The target was a YugN-like family protein from Bacillales.

Target sequence: MKFEQFGIENKEMKFGLLETIMAHHRFVREGQWDYERAMYDMKYEKQSTGEVFYLRIPVYAIQGEIEDRQAVVRMLTPLLGKHYYPHGVEYDEEFPPEIVKDCERRLTALLETLEK

Starting binder: SGSVDLEEFMDMKIFFPYFGREAMRVLREIKRRGRKRITLEEIYEILKKRFERGGGVESAEFMIRIVRRHYGDNPELRQIVPVVEEIKRELEQ

Computed backbone of the complex, before any changes:
Amino acid sequence: MKFEQFGIENKEMKFGLLETIMAHHRFVREGQWDYERAMYDMKYEKQSTGEVFYLRIPVYAIQGEIEDRQAVVRMLTPLLGKHYYPHGVEYDEEFPPEIVKDCERRLTALLETLEK
Amino acid sequence: SGSVDLEEFMDMKIFFPYFGREAMRVLREIKRRGRKRITLEEIYEILKKRFERGGGVESAEFMIRIVRRHYGDNPELRQIVPVVEEIKRELEQ
């Protein structure tokens, strides 16, 4: 699932500033990374089913390399995906409405911070 | 003897975040050497090691489905399907 209407896509900033903003909004940059790509994740676990979902915000370096605070990064379209451990993530799914609504709330709050 | 654009291959990580640290190190090293393409043989070695260490046949089946569903019209990335099918066949033996 893509969240195209929240104005996140194509935002550009220094990596150091992005790290501060994303941590404030409780996104985590974990897992596999490279010098040019990063992913910010919010985990959802549906206790009744054990299903795991990620709200994910991909970014890439347009200048410099990831983890250099002076690198310039560009944000991509936020995604909601279902985790099929240990195989991968699929985005073309039906998602619980309560999770989708929470994702929208978090993205709205994030956009307000990014526009300040 | 085929190959794939390295950046397109690396962009697939949104589906496969479990690429091990070693696989990502190999991919970064290819890029640091100034290469822009990864060979199907290099892809085979990376994926074979990953599926043998975890996920097995089911992870291979998941990757085949993702590539067909999301990259079926991509003439380079669809080349990954026969590579993973070969790995899957080997794992089933």

Every structure and outcome here came from computing and comparing predicted interfaces, and none was measured.

The first mutant combined D11G, I14E, F15Q and R50I in the binder, and its predicted binding fell far below the starting design's. In the binder's first helix, D11 had formed a salt bridge with target R37, I14 had nestled against target M39 and Y91, and F15 had paired backbones with target V89. The mutant could not be placed reliably, so no single mutation could be blamed.

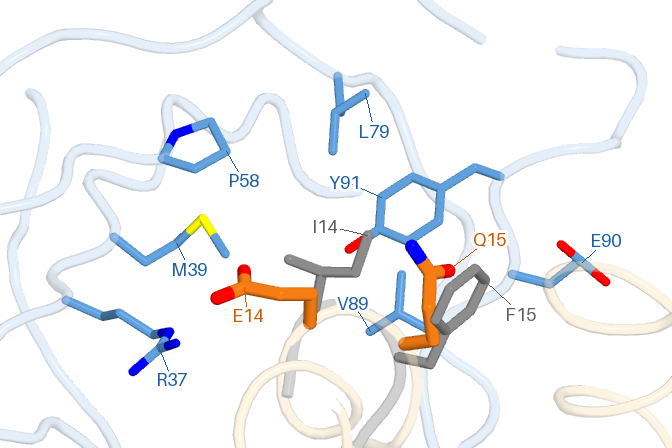
I14E and F15Q laid onto the earlier pose, with old side chains gray, new ones orange, and target residues including M39, V89 and Y91 blue. Only one of the repeated predictions is pictured each time, with dashes for its possible hydrogen bonds; the description keeps to bonds found in a majority of the models.

The modelled interaction between the target and the E7K, F62Y mutant suffered badly. Binder E7 had paired with target R37, while F62, in helix 4, had rested against target Y84, H87, G88 and V89. No dependable pose emerged; charge repulsion, a crowded hydroxyl, or both may have been responsible.

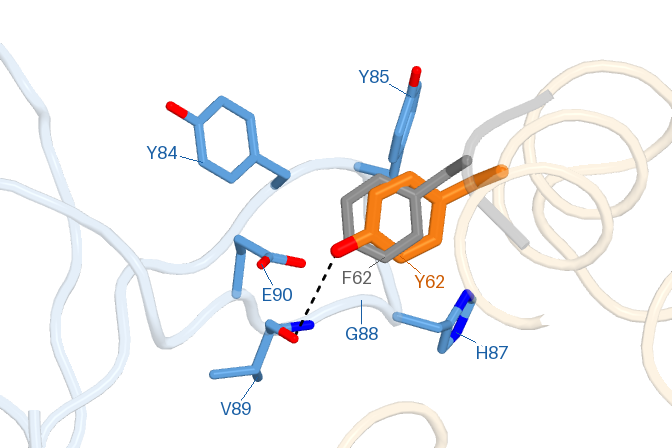
F62Y beside target Y84, H87, G88 and V89.

With E7I alone, the predicted interaction was essentially undisturbed. Isoleucine gave up the salt bridge to target R37, but also removed a negative charge near target E36, so the effects may have cancelled. The starting design remained the incumbent.

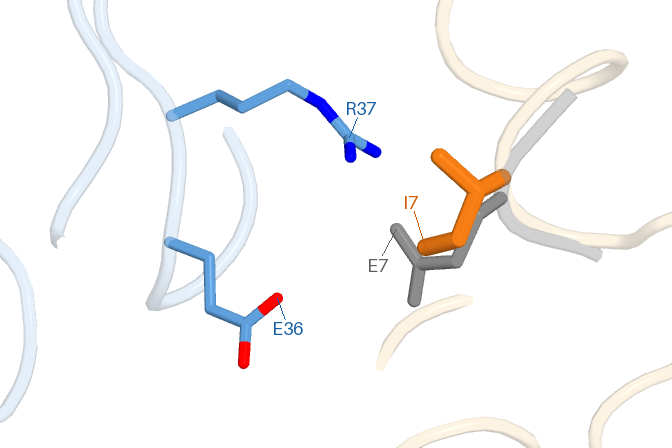
E7I beside target E36 and R37.

After F15S, R21I, K31R and S59R, the binder was expected to bind far more loosely. Its small S59 had hydrogen-bonded to target H87, where arginine might not fit, and its F15 ring had lain against target Y91. Without a trustworthy pose, these remained only suspects.

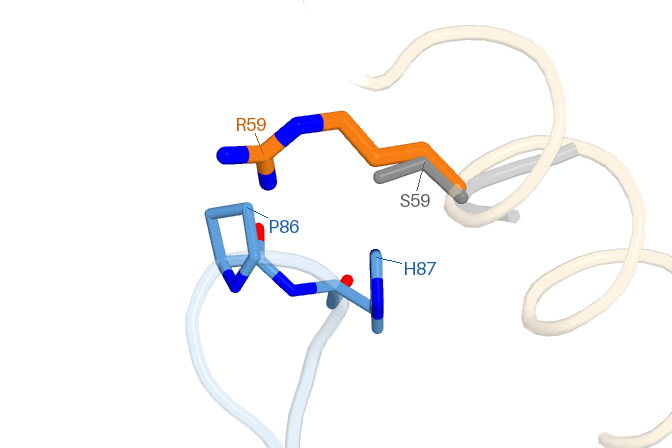
S59R laid onto the earlier pose, near target P86 and H87.

Carrying R69K, the binder was predicted to attach more firmly. Arginine, in helix 4, had formed a salt bridge with target E90; lysine kept it and also engaged target D92. Reaching both acids apparently outweighed binder Y18 losing contact with target H87 and G88. This mutant became the incumbent.

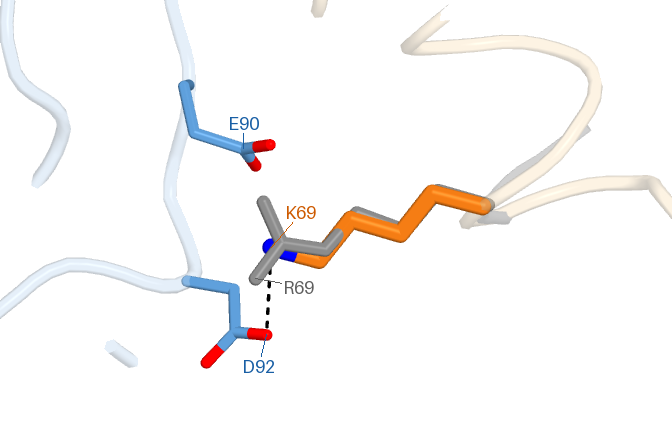
R69K with target E90 and D92.

Relative to that incumbent, F15L with F62Y made the computed interaction far weaker. The binder's phenylalanines had touched target Y91 and the patch around Y84, respectively, and the mutant found no convincing placement. Both positions had now featured repeatedly in large losses, though never alone.

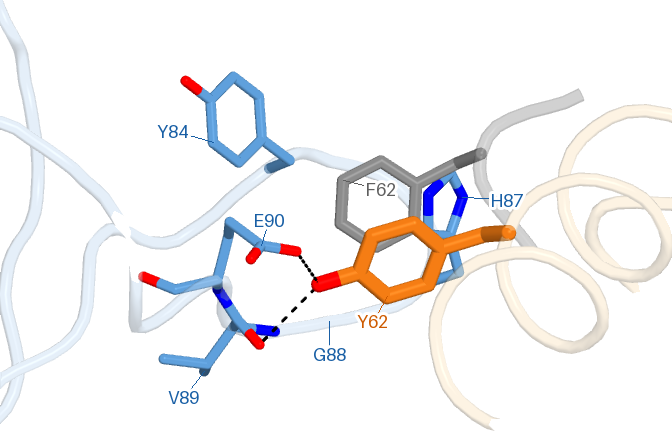
F62Y near target Y84, H87 and G88.

The next mutant, M10L, K13L, E22D and M24S, was a predicted improvement and took over as incumbent. Binder position 10 shifted from target D34 to R37, S24 added a hydrogen bond to the backbone of target W33, and binder I14 gained contact with target L79. The binder's L13 and D22 had no lasting partners. The helices may have seated better, but the credit belonged to the group.

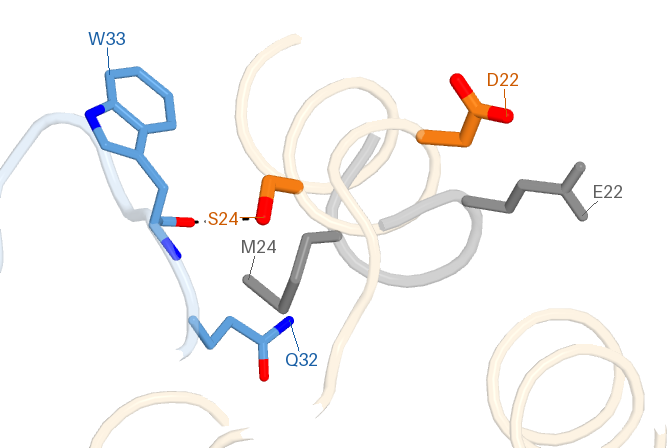
M24S and E22D, with target Q32 and W33.

The modelled interaction between the target and the Y18E mutant benefited. In helix 2, glutamate preserved tyrosine's hydrogen bond to target H83 and lay against Y85 instead of P86 and H87. Binder E7, L10 and R21 also gained contacts. A smaller, charged hydrogen-bond acceptor perhaps suited this histidine-bearing patch better, and the mutation was kept.

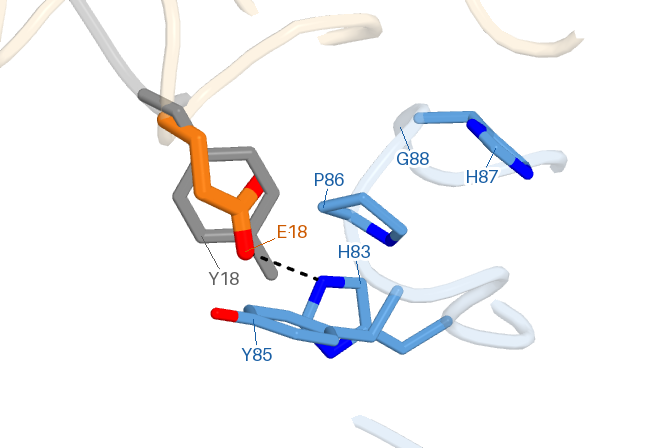
Y18E among target H83, Y85, P86 and H87.

Due to I14M, E18L, R21Y and S59T, the predicted interaction was severely undermined. Binder M14 still reached the target's hydrophobic M39 and L79, but the backbone hydrogen bond to R56 disappeared. Binder L18 and T59 lost the bonds to target H83 and H87. Together, those polar losses plausibly explained the drop.

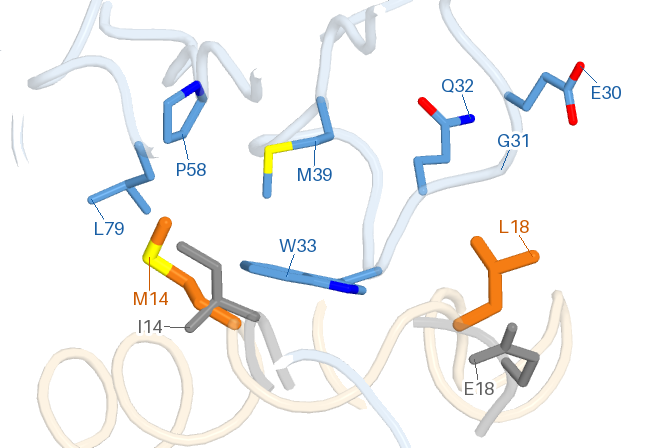
I14M and E18L, with target residues including W33, M39, P58 and L79.

After L13F, the binder was expected to bind much as before. Leucine, in helix 1, had touched target W33, whereas phenylalanine made no persistent contact. That contact seemed dispensable, but the incumbent kept its leucine.

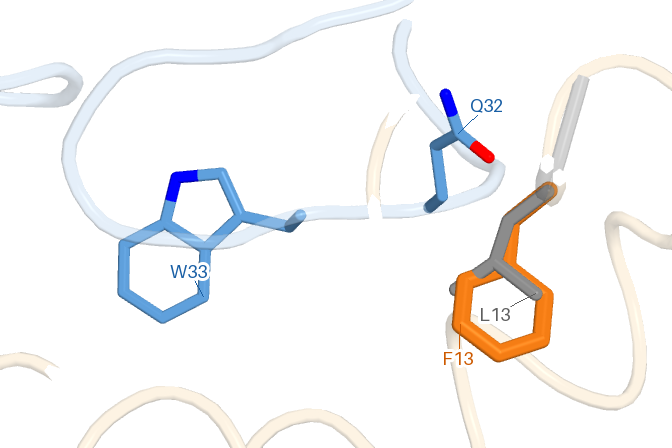
L13F near target Q32 and W33.

Carrying F19L and G20A, the binder was predicted to hold on more firmly, and both mutations were carried forward. Binder position 19 had no regular target partner either way, but A20 settled against target W33, which glycine had only grazed. Alanine offers a methyl group and favors helices, so it may have helped helix 2, although it was not tested separately.

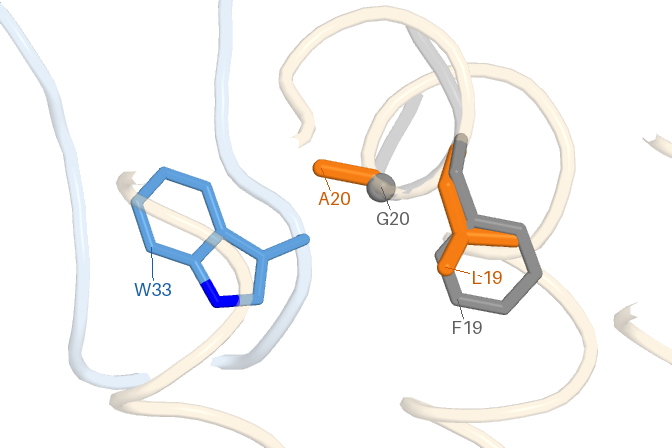
G20A and F19L, with target W33.

Relative to the incumbent, E58T made the computed interaction neither clearly stronger nor weaker. Threonine, in helix 4, leaned on target H87, which glutamate had merely brushed. The added contact brought no evident benefit, and the mutation was dropped.

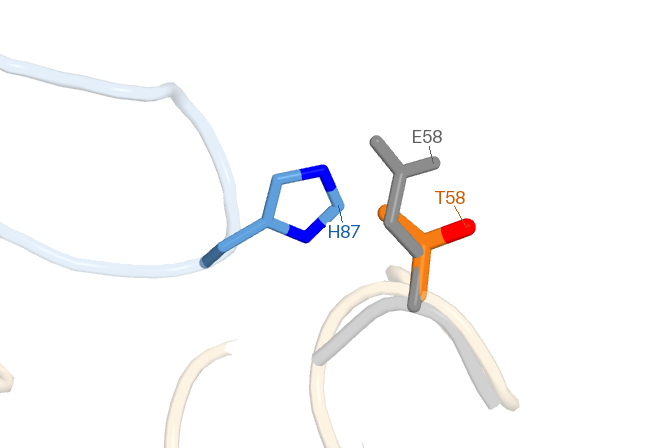
E58T beside target H87.

The mutant with P17D, E18Y, S24Y and S59N was a large predicted regression. Binder D17 gained a salt bridge with target R56 but lost proline's contact with V89. Meanwhile, binder positions 18 and 59 lost their hydrogen bonds to target H83 and H87, and the bulky Y24 met target Q32 instead of W33. The new ion pair apparently could not compensate.

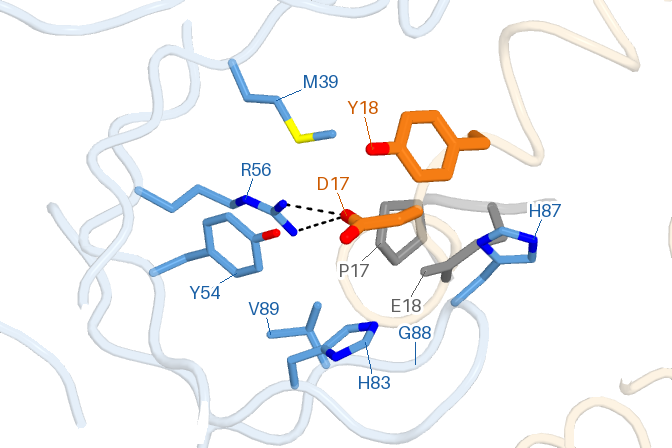
P17D and E18Y, with target residues including R56, H83, H87 and V89.

The modelled interaction between the target and the E7D, L13M, E18H, R50I mutant suffered. Binder D7 and M13 retained their contacts with target R37 and W33, and binder R50 had only skimmed target P86. Binder H18, however, lost glutamate's hydrogen bond to target H83 and its contact with Y85, making it the likeliest, though unproven, cause.

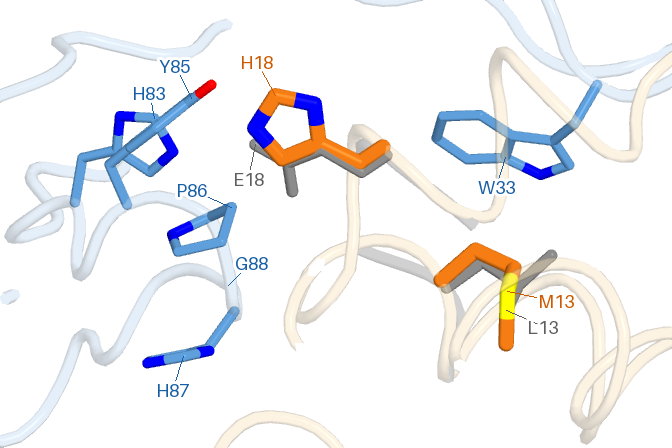
E18H and L13M, with target residues including W33, H83, Y85 and P86.

With I66L, the predicted interaction was largely undisturbed. Isoleucine, in helix 4, had rested on target E90, while leucine scarcely reached V89 and E90. Close packing there seemed to matter little, and the incumbent stood.

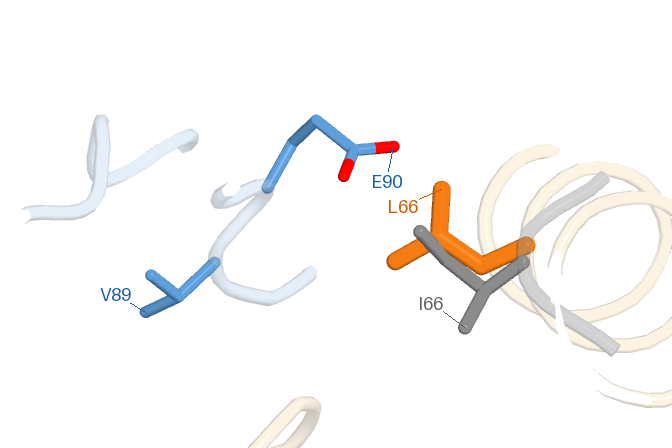
I66L near target V89 and E90.

After R28E, the binder was expected to bind about as tightly as before. This helix 2 position lost its hydrogen bond to the target's Q32 backbone and its contact with D34, but stayed against Y35. New contacts, from binder K31 to target Y35 and binder R32 to target E65, may have compensated. The mutation was not retained.

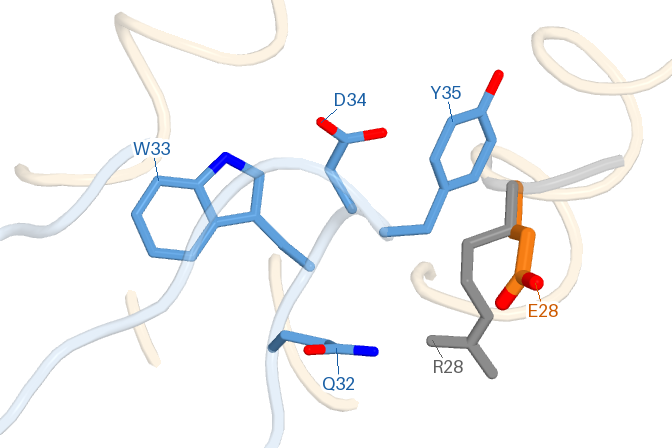
R28E beside target Q32, W33, D34 and Y35.

Carrying S24M, the binder was predicted to attach with roughly equal firmness, leaving the incumbent in place. The restored methionine touched target W33, as serine had. In this background, at least, serine did not appear essential.

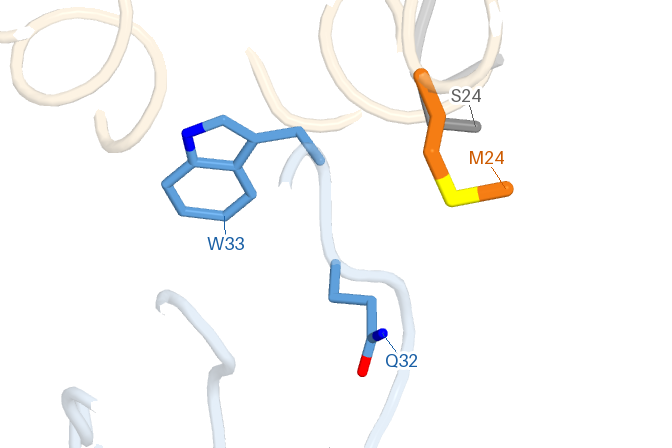
S24M beside target Q32 and W33.

The best design overall thus carried M10L, K13L, Y18E, F19L, G20A, E22D, M24S and R69K. Its interface was confidently modelled, and its predicted binding far surpassed the starting design's.

Final binder: SGSVDLEEFLDMLIFFPELARDASRVLREIKRRGRKRITLEEIYEILKKRFERGGGVESAEFMIRIVRKHYGDNPELRQIVPVVEEIKRELEQ

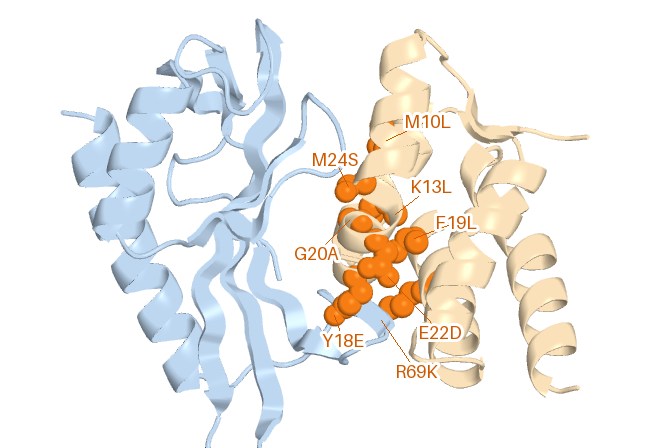
The final complex, with the target pale blue, the binder pale orange, and side chains that differ from the start as orange spheres.

So what did this target want? The clearest lessons came from single mutations: the predictions favored lysine at binder position 69, reaching target E90 and D92, and glutamate at 18, hydrogen-bonding to target H83. Grouped mutations also favored compact nonpolar side chains around target W33, notably binder L10 and A20.

The favored designs preserved a hydrophobic center, with binder I14 and F15 against target Y91, P17 against V89, and F62 beside Y84. They also kept the small, polar binder S59 at target H87 and the acidic binder D11 at target R37. Every mutant that altered these positions fared far worse, although each carried other mutations too. Binder positions 7, 13, 24, 28, 58 and 66 tolerated the single substitutions tried. The predictions chiefly argued against making that center polar, enlarging binder position 59, or surrendering the hydrogen bonds to the target's histidines.